The target is Fasciclin-like arabinogalactan protein 6 from Arabidopsis thaliana.

Target sequence: QPTAPAPTTEKSPINLTAILEAGHQFTTLIQLLNTTQVGFQVSVQLNSSDQGMTIFAPTDNAFNKLKPGTLNSLTYQQQIQLMLYHIIPKYYSLSDLLLASNPVRTQATGQDGGVFGLNFTGQAQSNQVNVSTGVVETRINNALRQQFPLAVYVVDSVLLPEELFGTKTTPTGAPAPKSSTSSSDADSPAADDEHKSAG

Starting minibinder sequence: DDRYRRLLDALVRFLYREMRRRFGPGLPRRFYREFDRLARLYARRYERLKRRYRGDPERLEEAFWHLYVRFFVRVFGLFEKAEAYLAQ

The predicted pose of the binder on its target:
């Protein structure tokens, strides 16, 4: 017999750590959310956001598949950005993700204020959704939670942003780094002063 | 009515208390001045966002959370510099 949740007229605090603990196999993610303090930021945002949040949770196996030293090679700031890359500042159900316009903006931003994105593709008839970063593509295996204001989806690979893990010849942070390569000075206009980063 | 400004102000107070707790009164004043400059900068950026997205609450909220998170990240960068200074 399922236990009824708290009445909807009273907002119960949503505890991401408890959700991850109940799902098992998220030990590394919990540790990283704690050491980067992104877990604290998530709890503030969940309590205050009208739009909700969507979080992708790599399993411990997903972290074990990383090349040795991948996380240790990141500065603390980059570890924070890696955690933020797994967070979208809006609630998306699986069907919402299939309808979303790619790229979907995450919480992670570069020094120029550019928002790191995720791309979702899938098959409407199977309701299967793949997420890709430009470095990694993986399937969303299941949901630990899919109830507004929070969605938590399990992934079998750590989502590695191209901005941090792309090839060394790729101009990171450039606005459309696709096949049309510019001339020699394509990356000269780096991020400017702070007032242009409003968004 | 301006709950985003209240959230930003609360973050400023929380991070200031964390700075005091982690590093104590022995940290040179320039670090606290730098924190204050960052806090004022992001308050001004928020006021610009509010004007830019007037009448568009969905875009304002998204832009606010990106701004909030960037301030959070910038302050932890300052904390790393403070740790490095005190380790010497």

All structures and binding outcomes here are computed predictions, not measurements.

Trial 1 makes the binder mutations E61S and V73E, and affinity is estimated to be lower than that of the starting design, which is retained. On helix 3, E61 hydrogen-bonds to target S49 and the backbone of D50 and Q51, a loop that serine hardly reaches. E73 puts a charge against the target's nonpolar I80 and L84. Either change could be costly.

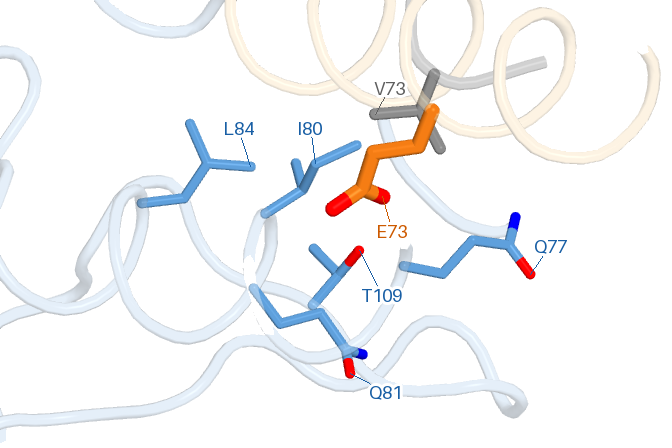
V73E, with the old side chain in gray, the new one in orange, and target Q77, I80, Q81 and L84 in blue. Only one of the repeated predictions is pictured each time, with dashes for its possible hydrogen bonds; a bond that most other predictions lack is treated as absent in the text.

Trial 2 tests Y68F, which is expected to bind on par with the starting design and is not kept. Without its hydroxyl, this helix 3 ring moves from target Q41 to the nonpolar V44, apparently an even trade.

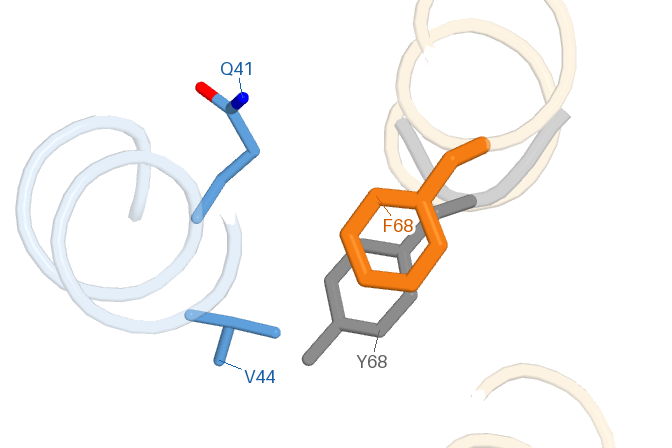
Y68F beside target Q41 and V44.

In trial 3, F76Y appears to boost predicted binding slightly, giving the best design so far. The helix 3 phenylalanine lies against target Q37, I80 and the target's own Y76. Tyrosine keeps the latter two contacts and hydrogen-bonds to Q37, which may explain the small gain.

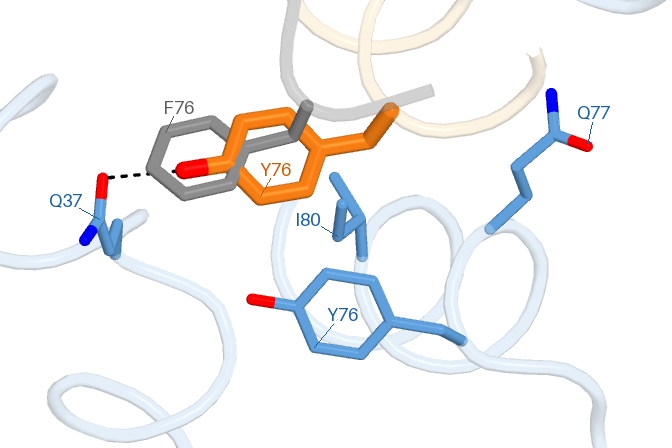
F76Y among target Q37, Y76, Q77 and I80.

Once trial 4 introduces R3H and E34Y, the modelled binder is neither tighter nor weaker, and both are dropped. On helix 1, histidine gives up arginine's salt bridge to target D50 and hydrogen bond to the S48 backbone. On helix 2, Y34 gains hydrogen bonds to A186 and S188 in the target's C-terminal tail. A loss and a gain may be cancelling.

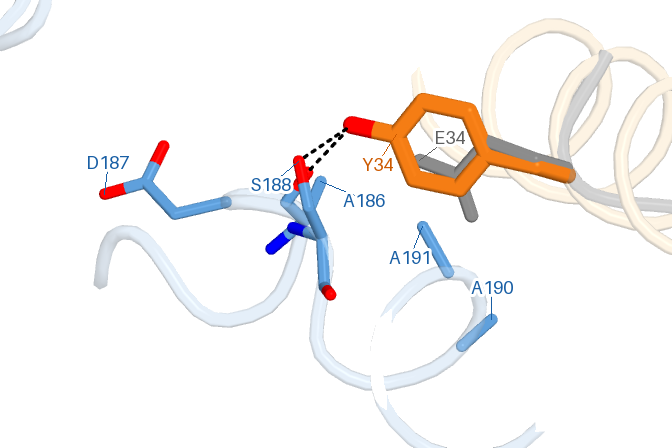
E34Y near target A186, D187 and S188, with the old binder laid onto the new pose.

In trial 5, R48Y and E80I leave the predicted hold looser than that of the best design so far. The binder's Y48, on helix 2, reaches target K196 through G199, where arginine has no lasting contact. On helix 3, isoleucine stays against target Y76 but cannot make glutamate's hydrogen bonds to the backbone of target Y76 and Q77. That loss plausibly outweighs the added tail contacts.

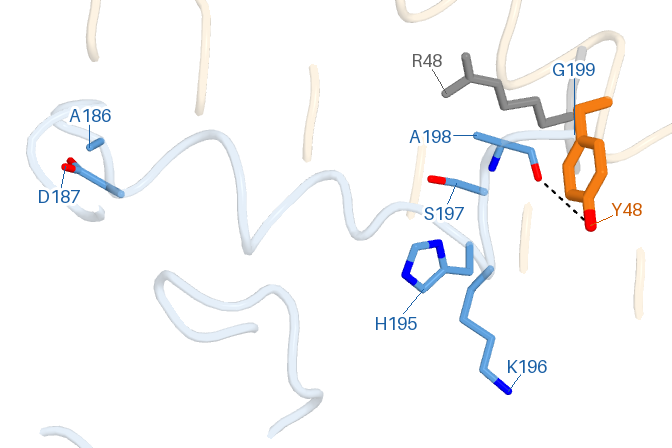
R48Y beside target K196, S197, A198 and G199.

Trial 6 combines R3K, F14M and Y68F, and computed binding compares unfavorably with the best design so far. K3 preserves the bonds to target S48 and D50, M14 on helix 1 still meets target F40, and F68 touches target Q41 and V44. These contacts do not explain the decline, although elsewhere the binder's Y76 loses its hydrogen bond to target Q37.

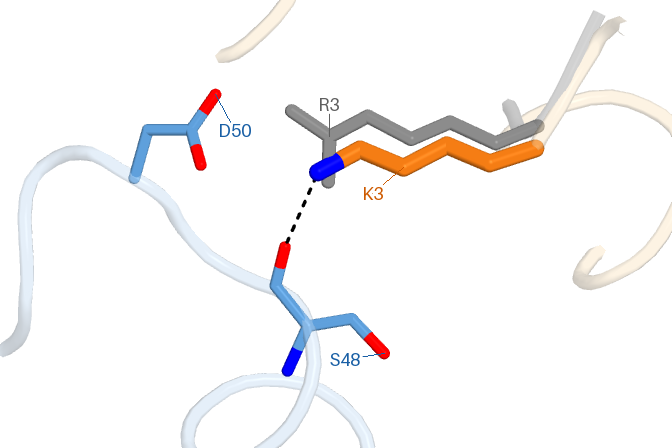
R3K beside target S48 and D50.

Trial 7 makes R45K, V73T and Y76F, and estimated affinity falls below that of the best design so far. On helix 2, K45 loses arginine's salt bridge to target E194. T73 adds a hydrogen bond to target Q81, while F76 gives up the one to target Q37. Reversing trial 3 probably contributes, but the three effects are not separated.

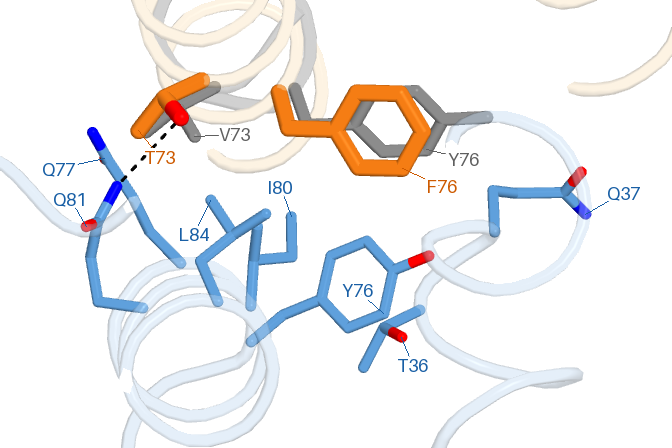
V73T and Y76F with target Q37, Y76, Q77, I80 and Q81.

Trial 8 repeats Y68F, now with F76Y in place, and binding is again expected to match the best design so far. The ring once more exchanges target Q41 for V44, so its hydroxyl seems dispensable in both settings. The binder keeps Y68.

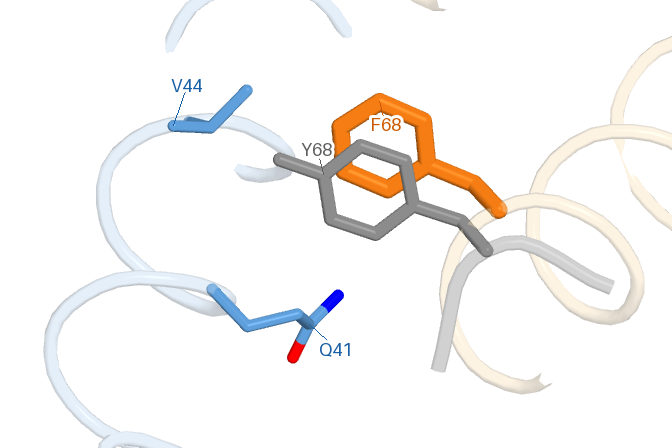
Y68F with target Q41 and V44.

In trial 9, R3K alone appears neutral in the models and is not kept. Lysine, also long and positive, reproduces the salt bridge to target D50 and the hydrogen bond to the S48 backbone. With R3K and Y68F each neutral alone, the decline in trial 6 presumably involves F14M or the combination.

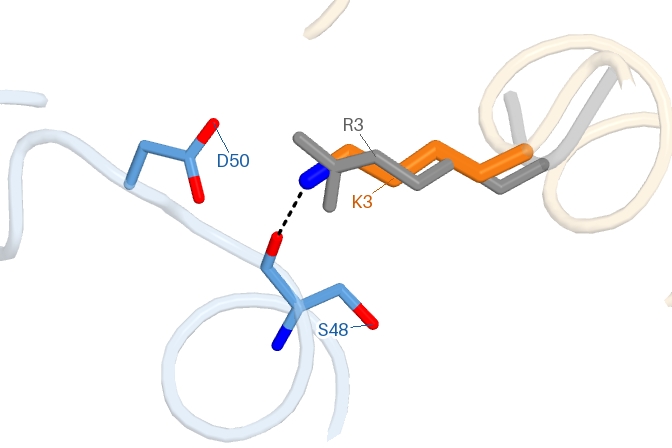
R3K with target S48 and D50.

Once trial 10 introduces W65Y and R70S on helix 3, predicted binding weakens, and neither is kept. Tryptophan covers target V44, Q45 and S48, whereas the smaller tyrosine meets Q45 and S49 and hydrogen-bonds to S48. Serine loses all of arginine's contacts: hydrogen bonds to target T109 and the Q111 backbone, and a salt bridge to target E194. Shorter reach at either position could be responsible.

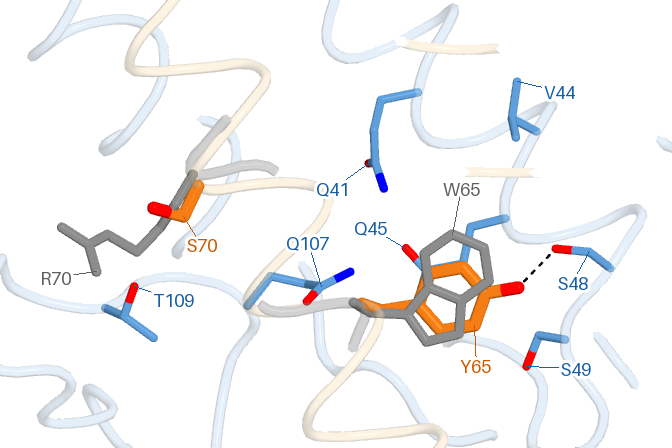
W65Y and R70S with target V44, Q45, S48, S49 and T109.

In trial 11, R3K, L7A and F14M leave the modelled hold slightly tighter, and all three join F76Y in the best design so far. K3 keeps its bonds and also rests against target S48, where the small A7 gives up most of leucine's contact. The flexible M14 spans target Q37 as well as F40. The binder shifts, and its R22 and Y68 gain hydrogen bonds to the backbone of target T35 and Q41, respectively. Trimming position 7 may let helix 1 settle differently, but L7A is not tested alone.

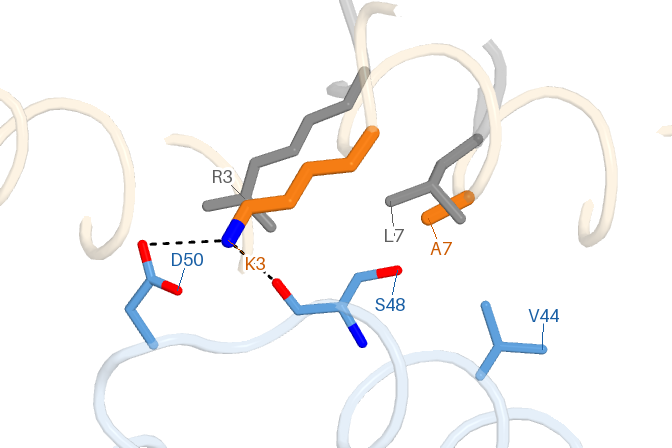
R3K and L7A near target V44, S48 and D50.

Trial 12 tests A10E on helix 1, and computed binding is comparable to the best design so far, so it is set aside. Alanine only grazes target F40, while glutamate lies against F40 and V44, probably through its methylene groups. Extra contact alone need not improve a design.

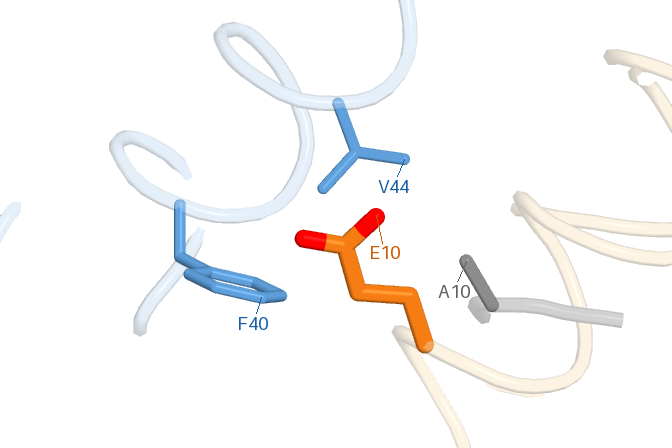
A10E beside target F40 and V44.

Trial 13 makes F71L on helix 3, and estimated affinity stays close to that of the best design so far. Neither side chain consistently touches the target, which fits the lack of effect. F71 stays.

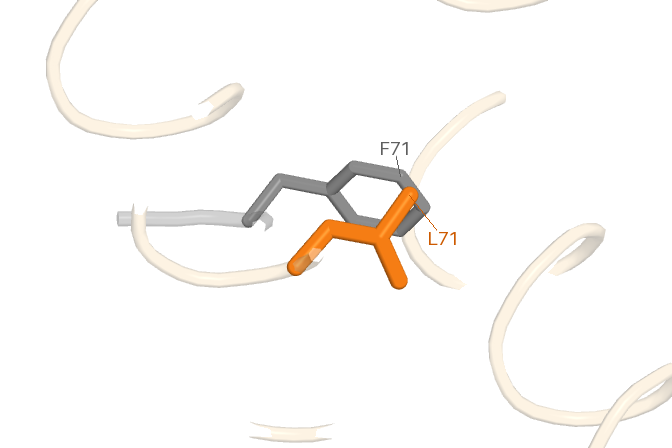
F71L, with no target residue close enough to be drawn.

Trial 14 tests E61N, which is expected to bind far more weakly than the best design so far. Asparagine keeps a hydrogen bond to target S49 and finds the backbone of target P89, but loses the bonds to the D50 and Q51 backbone. The binder shifts, and its K3, M14 and R22 lose contacts too. A carboxylate accepts hydrogen bonds well and seems to suit this loop despite the like charge of target D50.

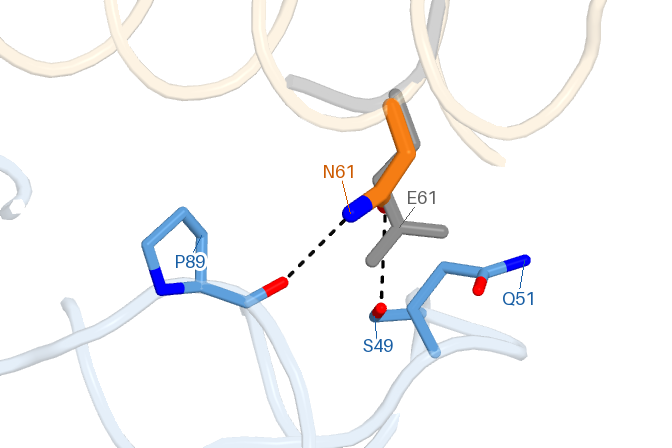
E61N near target S49, Q51 and P89, with the old binder laid onto the new pose.

In trial 15, A10E with H66D appears neutral for predicted binding, and the pair is not kept. E10 again meets target F40 and V44. On helix 3, histidine rests on target V115, while aspartate only brushes R105, T109 and V115. Since A10E alone is also neutral, H66 seems to contribute little.

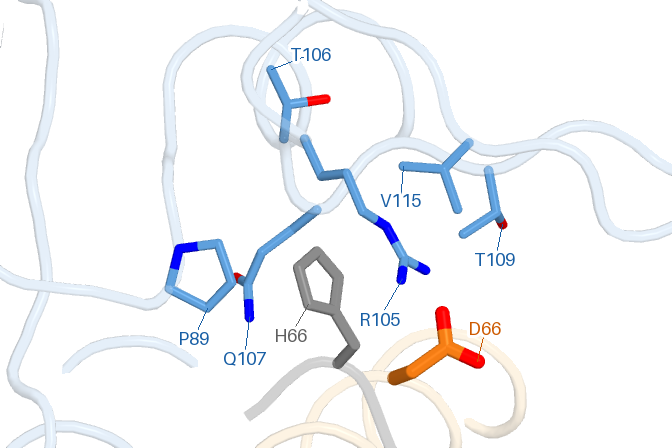
H66D near target R105, Q107, T109 and V115.

Once trial 16 introduces R33N, the modelled binder is neither tighter nor weaker, and R33 is retained. This helix 2 position has no stable contact with the target as either residue.

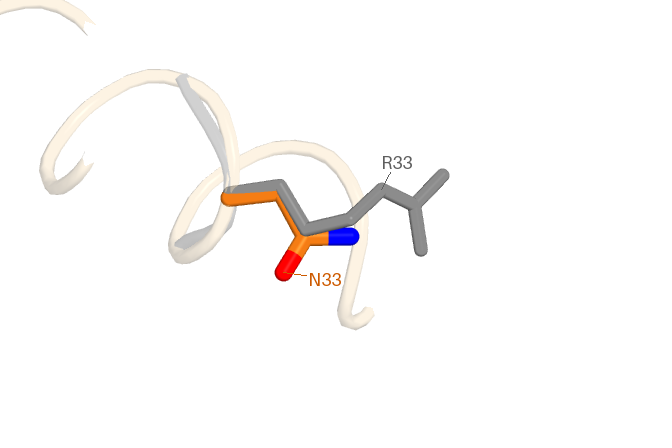
R33N, with the old binder laid onto the new pose and no target residue near enough to draw.

In trial 17, A10E and Y76G leave the predicted hold tighter, and both enter the best design so far. E10 lies against target F40 and V44. By this stage the binder's Y76 touches target Y76 and I80 but no longer bonds to Q37, and glycine gives up most of that contact. As the pose shifts, the binder's R22 leaves target T35 to lie against and hydrogen-bond to target Y76, and R70 bonds to target T109. Because A10E alone is neutral, the gain seems to need Y76G, alone or with E10. Removing the ring may make room for R22.

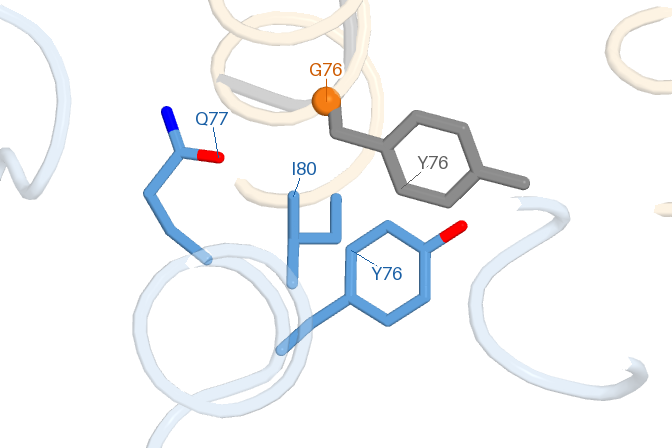
Y76G near target Y76, Q77 and I80, with the old binder laid onto the new pose.

Trial 18 pairs E61D with F72H, and computed binding is comparable to the best design so far, which stands. The shorter aspartate loses glutamate's hydrogen bonds to target S49, D50 and Q51. On helix 3, H72 retains phenylalanine's contacts with target Q37, V38, Q41 and I80, and adds hydrogen bonds to Q41 and the T36 backbone. These may offset the loss, or keeping the negative charge at position 61 may be enough.

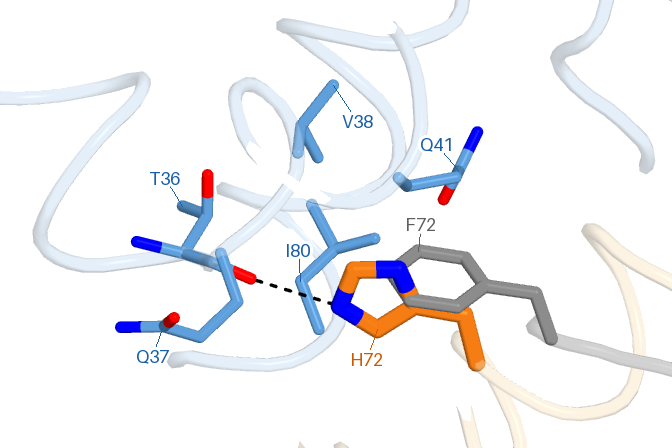
F72H among target T36, Q37, V38, Q41 and I80.

The overall best design comes from trial 17 and is predicted to bind far better than the start, from which it differs by R3K, L7A, A10E, F14M and F76G.

Final sequence: DDKYRRALDELVRMLYREMRRRFGPGLPRRFYREFDRLARLYARRYERLKRRYRGDPERLEEAFWHLYVRFFVRVGGLFEKAEAYLAQ

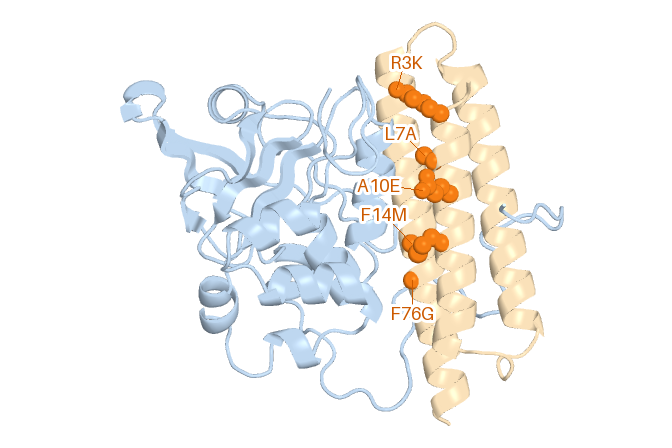
The final complex, with the target in pale blue, the binder in pale orange and side chains that differ from the start as orange spheres.

The predictions favor a binder that meets this target with helices 1 and 3, with polar anchors on either side of a packed center. At target S48 through Q51, they favor lysine or arginine at binder position 3 and an acidic residue at 61, where glutamate makes the fullest set of hydrogen bonds. On the other side, binder E80 bonds to target T75 through Q77, and R22 engages target Y76.

In the center, the binder's aromatic W65, Y68 and F72 cover the target from Q37 to S49, helped by E10 and M14 at target F40. Binder V69 rests on target L84 and Q107, and the long R70 reaches target T109. Phenylalanine is tolerated at binder position 68 as a single change. Small residues at 7 and 76 are favored in the combinations tested, perhaps because they let neighbors fit better.

The clearest change to avoid is E61N. The predictions also caution against E61S, a charge at binder position 73, and replacing W65, R70 or E80, though each of these is tested only alongside other mutations. Contacts between helix 2 and the target's tail vary from model to model and bring no consistent predicted benefit.